Designing a minibinder against a Weissella halotolerans restriction endonuclease

Target sequence: MTAVKVTLTIGEQMTNHDLHSYFQVATEGGMRRSLKNNCLLLISRSYDNDCPDLWDGHYLYFMGMGKKGDQDLQRAQNRTLLTANETGIACYLFLKNSPHEYVYLGPVTLAGNPIKEQCGDRNIIRFPLKPTVDLTAYLPAEQIVKK

Starting binder, 89 residues: PNYDGLSPDQKEIVFSKLDPAAYVRHMEVSDKNGGDEFDDEDSQEMTELGSIMYKAMEQLQEGHPELYNHLNIGSDDAFKNFYEFIKSN

Modelled complex:
Amino acid sequence: MTAVKVTLTIGEQMTNHDLHSYFQVATEGGMRRSLKNNCLLLISRSYDNDCPDLWDGHYLYFMGMGKKGDQDLQRAQNRTLLTANETGIACYLFLKNSPHEYVYLGPVTLAGNPIKEQCGDRNIIRFPLKPTVDLTAYLPAEQIVKK
Amino acid sequence: PNYDGLSPDQKEIVFSKLDPAAYVRHMEVSDKNGGDEFDDEDSQEMTELGSIMYKAMEQLQEGHPELYNHLNIGSDDAFKNFYEFIKSN
Repeated sequence: MTAVKVTLTIGEQMTNHDLHSYFQVATEGGMRRSLKNNCLLLISRSYDNDCPDLWDGHYLYFMGMGKKGDQDLQRAQNRTLLTANETGIACYLFLKNSPHEYVYLGPVTLAGNPIKEQCGDRNIIRFPLKPTVDLTAYLPAEQIVKK
Repeated sequence: PNYDGLSPDQKEIVFSKLDPAAYVRHMEVSDKNGGDEFDDEDSQEMTELGSIMYKAMEQLQEGHPELYNHLNIGSDDAFKNFYEFIKSN
């Protein structure tokens, strides 16, 4: 298994095609695993999201996968992220600012136990992610948690 | 939308260049999973189909750049838009 060497610059803009080509991942989904490159892309969407990811200055509380009903921690790429510290799979964060672009924000690690949270009439999962950079400048104010 | 204005010749070009079977299969896998919960097998298949679909888009861009631009083939919606066109034709 060959790990990808990521030479991208923090803040670099990419298209969906660029993500697919560079990392060898599916063309949709908020979590995209590459078996070939042994990595997981995490796509944080900053627009048109009822329960956007939240940044507290130290952790990004990244919402899990699942659009209908309660999210399932053991399903699909949710389980991949849940077990990432054990498997050592590399996780890379992208911010989706608009329908047309993804911004590379560098590697992240799962920093603690996932949290269940109510979003409308369903339960979602929040994964506490620790990035290598301060996300404050990249996120809109409504995604920044005040103490 | 964009496809409704195509001439019969333009439709033939699009169908011959964009590989409708790949788009149909991609959308079948996507619909099975509700659009975001893909296991490793489905993710790998969608990755392989993505390669086929993007190569076809590149070939359409090279041969028919004005049609490529008119249909907004490079957009996030391109896969779904072409799939809907396939279903109606």

The site on the endonuclease includes helical His17 and His20, a loop running from Gln24 to acidic Glu28, and basic Arg33, Lys67, Arg75 and Lys96. All structures and binding effects here are computed from models, not measured.

Below, target residues are marked as such; all others belong to the binder. Each variant is built on and compared with the running best, initially the starting binder. Mutations are carried forward only where stated.

Would I regret ordering p.Asp36Trp, p.Asp39Gly, p.Met46Gln and p.Gly50Asp together?

Result: Probably; predicted binding gets far worse. Originally, loop residue Asp36 hydrogen-bonds to the backbone of target Gly66, and Met46 in helix 2 rests against target Glu28, while Asp39 and Gly50 only graze the surface. The variant cannot be placed reliably, so its contacts are unknown.

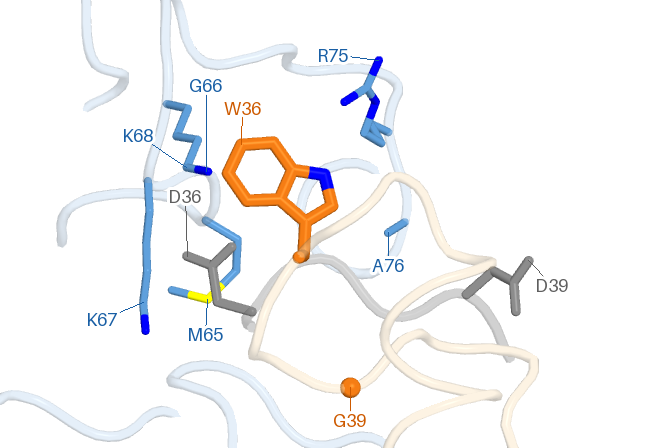
Mutations p.Asp36Trp and p.Asp39Gly are laid onto the earlier pose near target Gly66 and Ala76, with old side chains gray, new ones orange and target residues blue. These views use one predicted model apiece and draw its polar contacts as dashes; the text follows the consensus of the predictions, so the two can differ.

Does the p.Ser30Asn, p.Thr47Met and p.Asp76Gln variant bind less well than the running best?

Result: No, it is predicted to bind about as well. Positions 30 and 47 lose hydrogen bonds to target Glu28 and Ala26, respectively. Loop position 76 trades a salt bridge with target Lys96 for new packing and a hydrogen bond to target Tyr102. Gains may offset losses.

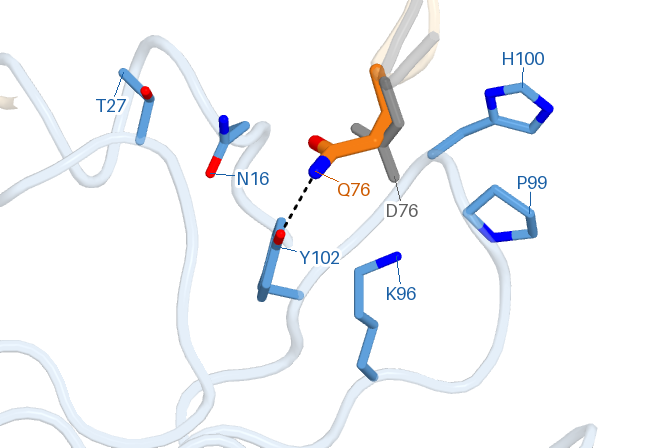
Mutation p.Asp76Gln is shown with target Lys96, His100 and Tyr102.

Do p.Gly35Arg, p.Asp36Pro and p.Asp39Met make this a better binder?

Result: No, a far worse one in the model. Arg35 brings positive charge near target Arg75, and Pro36 loses the hydrogen bond to target Gly66. Repulsion and a stiffer loop plausibly outweigh Met39's new packing against target Ala76.

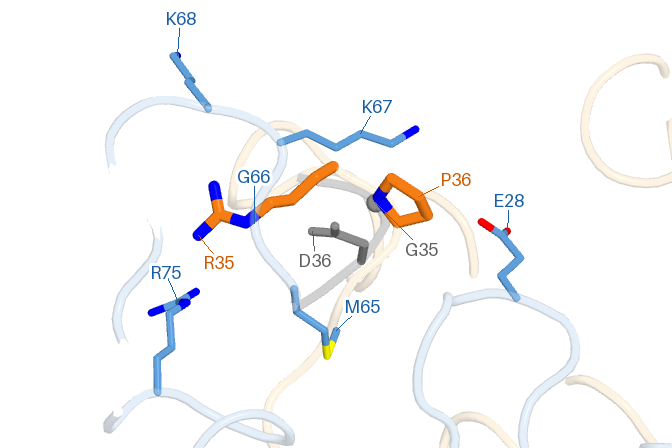
Mutations p.Asp36Pro and p.Gly35Arg appear with target Gly66, Lys67 and Arg75.

Would I regret ordering p.Ser30Asp, p.Gly35Ala, p.Glu37Gly and p.Asp40Ile?

Result: Probably; computed binding falls sharply. In helix 1, Asp30 puts an acid beside target Glu28, while Ala35 makes little contact. Gly37 and Ile40 give up salt bridges with target Arg75 and Arg33, respectively. Poorer charge matching is a likely cause.

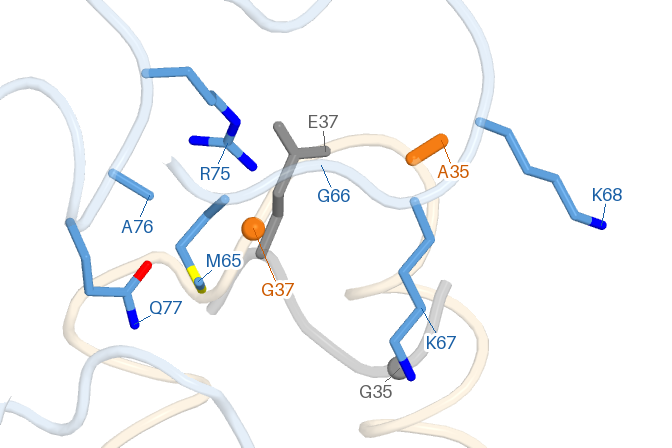
Mutations p.Glu37Gly and p.Gly35Ala appear with target Met65, Lys67 and Arg75.

Does the p.Asn81Asp variant bind less well than the running best?

Result: No, about equally well by prediction. This helix 3 position has no lasting target contact as either amide or acid.

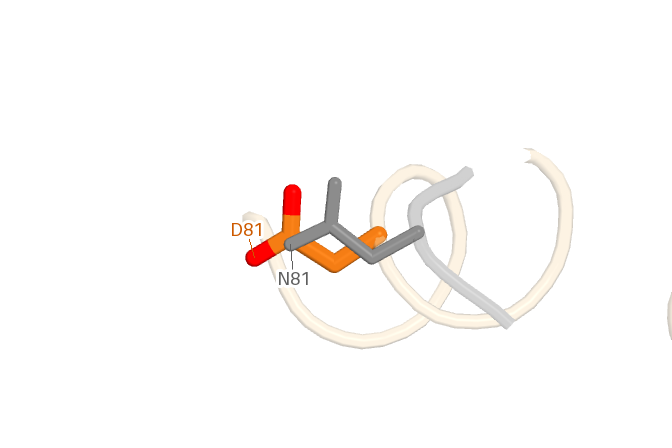
Mutation p.Asn81Asp has no target residue near enough to draw.

Do p.His26Tyr, p.Ser30Asn, p.Phe38Gln and p.Ser51Leu improve the binder?

Result: No, modelled binding is much the same. Tyr26 and Gln38 add hydrogen bonds to the backbone of target Glu28. However, Asn30 only leans on that residue where serine hydrogen-bonded, and Leu51 loses a side-chain hydrogen bond to target His20. These changes may cancel.

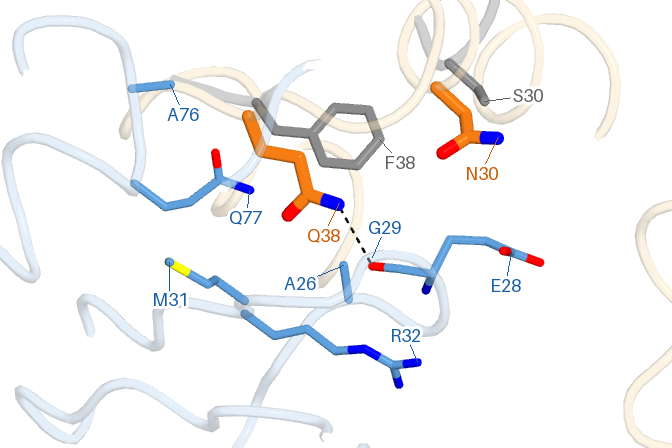
Mutations p.Phe38Gln and p.Ser30Asn appear with target Glu28 and Gln77.

Is a variant with p.Asp36Glu, p.Met46Tyr, p.Thr47Trp and p.Phe79His one I'd regret ordering?

Result: Probably; expected binding is much worse. In the running best, Met46, Thr47 and Phe79 all lie against the target's Gln24 to Glu28 loop. Adjacent aromatic rings may be too bulky there, but the variant has no dependable pose to check.

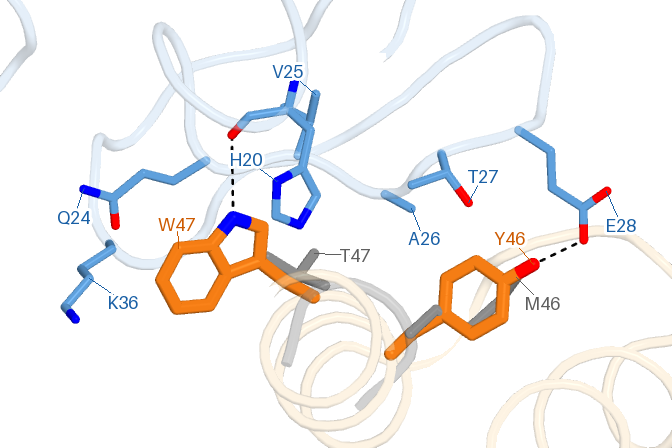
Mutations p.Thr47Trp and p.Met46Tyr appear with target His20 and Gln24 through Glu28.

Does the p.Val14Leu, p.Ser30Tyr, p.Asn33Leu and p.Gly34Asn variant bind less well than the running best?

Result: No, it is predicted to bind better, and all four mutations carry forward. Tyr30 replaces serine's hydrogen bond to target Glu28 with packing, joined by Leu33, where asparagine had no stable contact. Asn34 hydrogen-bonds to target Lys67, which glycine hardly reached, and Asp36 switches its hydrogen bonding to target Lys67, Lys68 and Arg75. Leu14 stays off the interface. Larger side chains seem to help helix 1 reach the target, though no single mutation can be credited.

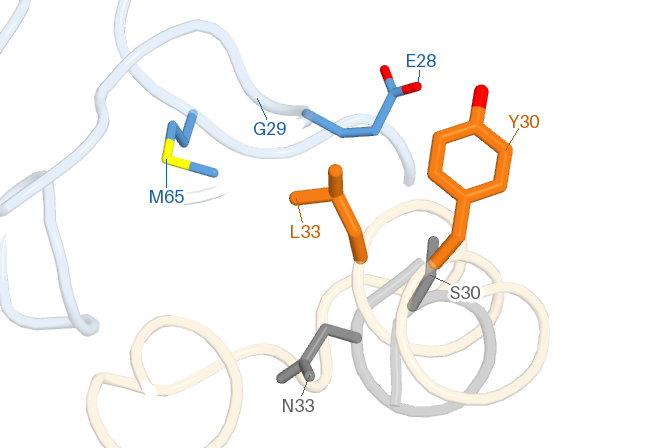
Mutations p.Asn33Leu and p.Ser30Tyr appear with target Glu28, Gly29 and Met65.

Do p.Glu37Pro, p.Phe38Trp, p.Tyr54His and p.Asp76Val make this a better binder?

Result: No, the prediction is far worse. Beforehand, Tyr54 lies against target His17 and His20, Asp76 meets target His100, and Glu37 and Phe38 make only glancing contact. No trustworthy pose emerges afterward, leaving the cause unresolved.

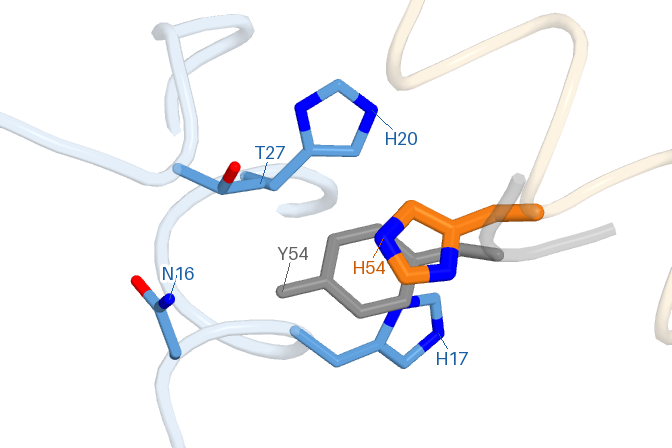
Mutation p.Tyr54His is shown with target His17 and His20.

Would I regret ordering p.Glu37Gln, p.Asp39Thr, p.Asp40Ser and p.Asp76Asn?

Result: Probably; predicted binding gets worse. Contacts at 37, 39 and 76 change little, but Ser40 in helix 2 loses the salt bridge with target Arg33 and a hydrogen bond to target Gln77. Removing four acids likely suits this largely basic site poorly.

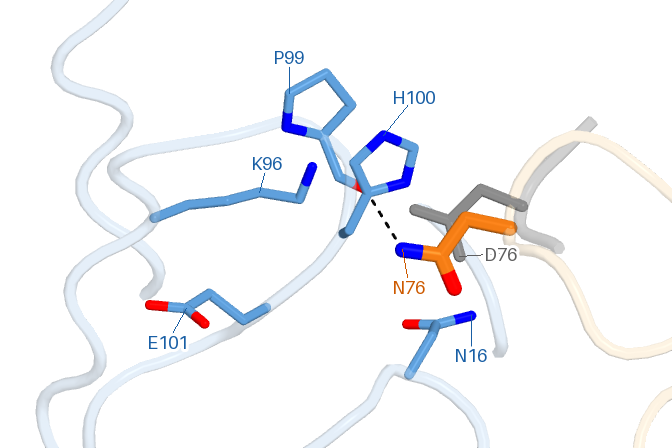
Mutation p.Asp76Asn is shown with target Lys96 and His100.

Does the p.Asp19Leu, p.Asn34Glu and p.Glu37Asp variant bind less well than the running best?

Result: No, it binds better in the model and becomes the running best. Glu34 turns a hydrogen bond with target Lys67 into a salt bridge with packing, while Leu19 and Asp37 hold no steady contact. The charge pair is a plausible contributor, but Asp76 also regains its bridge to target Lys96, and Ile73 meets target His17.

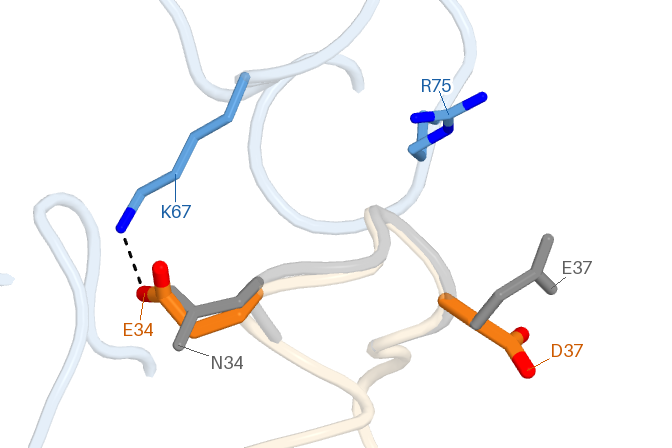
Mutations p.Asn34Glu and p.Glu37Asp appear with target Lys67 and Arg75.

Do p.Glu34Trp, p.Phe38Glu and p.Glu58Asp make this a better binder?

Result: No, a much poorer one by prediction. Trp34 cannot keep the salt bridge with target Lys67, and the shorter Asp58 loses a hydrogen bond to target His17. Glu38 settles against target Ala76, but the whole binder shifts, blurring individual effects.

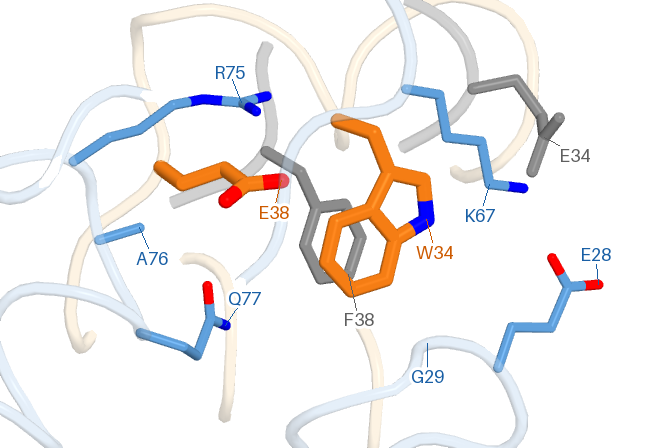
Mutations p.Phe38Glu and p.Glu34Trp appear with target Lys67, Arg75 and Ala76.

Would I regret ordering p.Leu33Asn, p.Thr47Ile and p.Ser75Tyr?

Result: Probably; modelled binding drops steeply. Asn33 loses leucine's packing against target Glu28 and Gly29. Ile47 lacks the hydroxyl that bonded to the backbone of target Val25 and Ala26, and Glu34's salt bridge also disappears. Tyr75's contact with target His100 apparently cannot compensate.

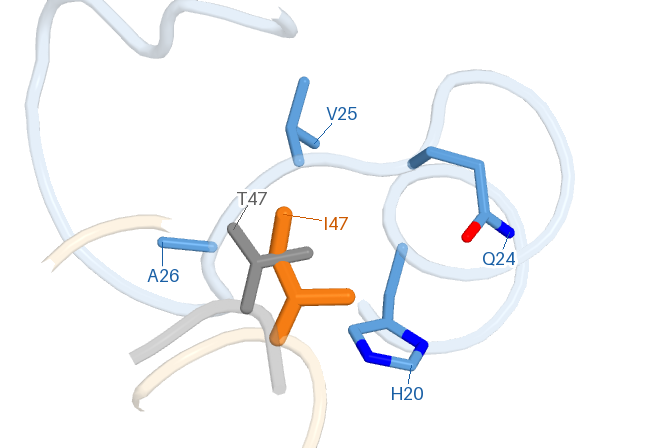
Mutation p.Thr47Ile is shown with target Gln24, Val25 and Ala26.

Does the p.Leu67Lys variant bind less well than the running best?

Result: No, it is predicted to bind better, and the mutation carries forward. Neither side chain at this binder loop position steadily touches the target, and some contacts elsewhere are lost, including His26's hydrogen bond to target Thr27. The contacts do not explain the gain.

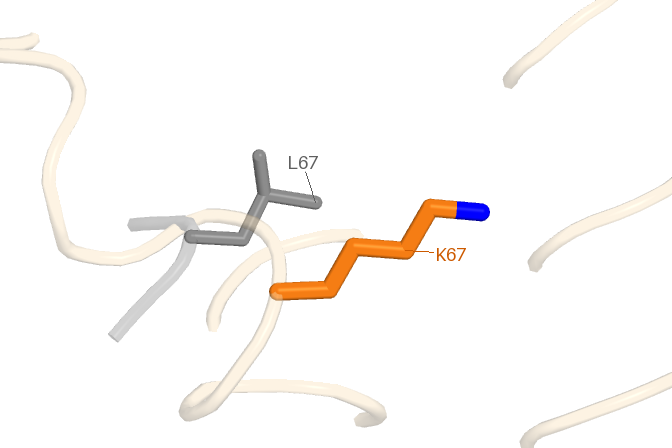
Mutation p.Leu67Lys has no target residue near enough to draw.

Does p.Tyr54Thr make this a better binder?

Result: No, computed binding is far worse. Tyr54 in helix 2 lies against target His17 and His20 and hydrogen-bonds to the former's backbone. Threonine keeps only packing with target His17, and Asp36 and Thr47 lose backbone hydrogen bonds. This lone mutation shows that the position matters, probably through tyrosine's reach and broad ring.

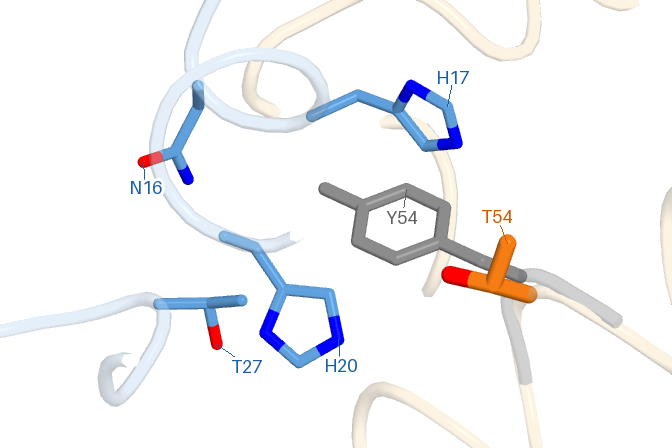
Mutation p.Tyr54Thr is shown with target His17 and His20.

Is a variant with p.Glu34Thr, p.Phe38Leu and p.Ser75Lys one I'd regret ordering?

Result: Probably; expected binding is far weaker. Thr34 loses the salt bridge with target Lys67, and Asp36 lets go of target Lys68. Leu38 remains peripheral. The losses seem to outweigh Lys75's packing against target His100 and a new bridge from Asp37 to target Arg75.

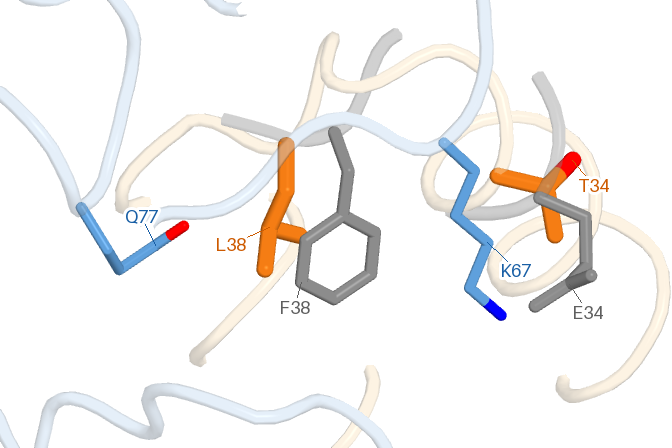
Mutations p.Phe38Leu and p.Glu34Thr appear with target Lys67 and Gln77.

Does the p.Met46Ile, p.Gly74Ala and p.Asp76Gln variant bind less well than the running best?

Result: Yes, far less well by prediction. Ile46 no longer reaches target Glu28, Ala74 stays marginal, and Gln76 loses the bridge to target Lys96 and the contacts with target His100. Gln76 is tolerated in an earlier variant, so the cost may reflect its changed surroundings or the accompanying mutations.

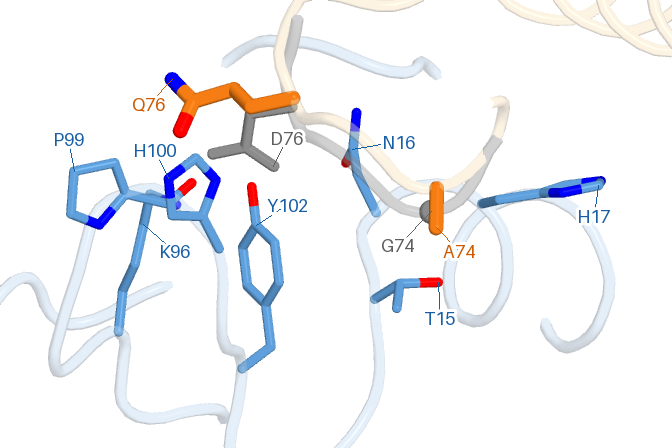
Mutations p.Asp76Gln and p.Gly74Ala appear with target Lys96, Pro99 and His100.

The overall best design combines p.Val14Leu, p.Asp19Leu, p.Ser30Tyr, p.Asn33Leu, p.Gly34Glu (by way of asparagine), p.Glu37Asp and p.Leu67Lys. It is predicted to bind far better than the start, with a confidently modelled interface.

Final sequence: PNYDGLSPDQKEILFSKLLPAAYVRHMEVYDKLEGDDFDDEDSQEMTELGSIMYKAMEQLQEGHPEKYNHLNIGSDDAFKNFYEFIKSN

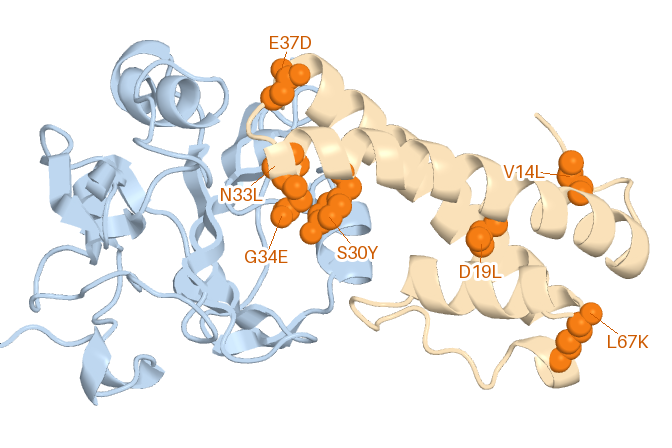
The final complex shows the target in pale blue and the binder in pale orange, with side chains that differ from the start as orange spheres.

The predictions favor acids facing the target's basic residues: Glu34 at target Lys67, Asp40 at target Arg33 and Asp76 at target Lys96, with Asp36 bonding to the backbone of target Lys67 and Lys68. Around target Glu28 they favor sizeable uncharged side chains, namely Tyr30, Leu33 and Met46. Along helix 2, the best-supported requirement is aromatic Tyr54 against target His17 and His20, accompanied by hydrogen bonds from Thr47, Ser51 and Glu58.

The predictions argue against shrinking Tyr54. Less certainly, because those mutations come in groups, they also argue against an acid beside target Glu28, a base beside target Arg75, paired aromatics at 46 and 47, and replacing Glu34, Asp36 or Asp40.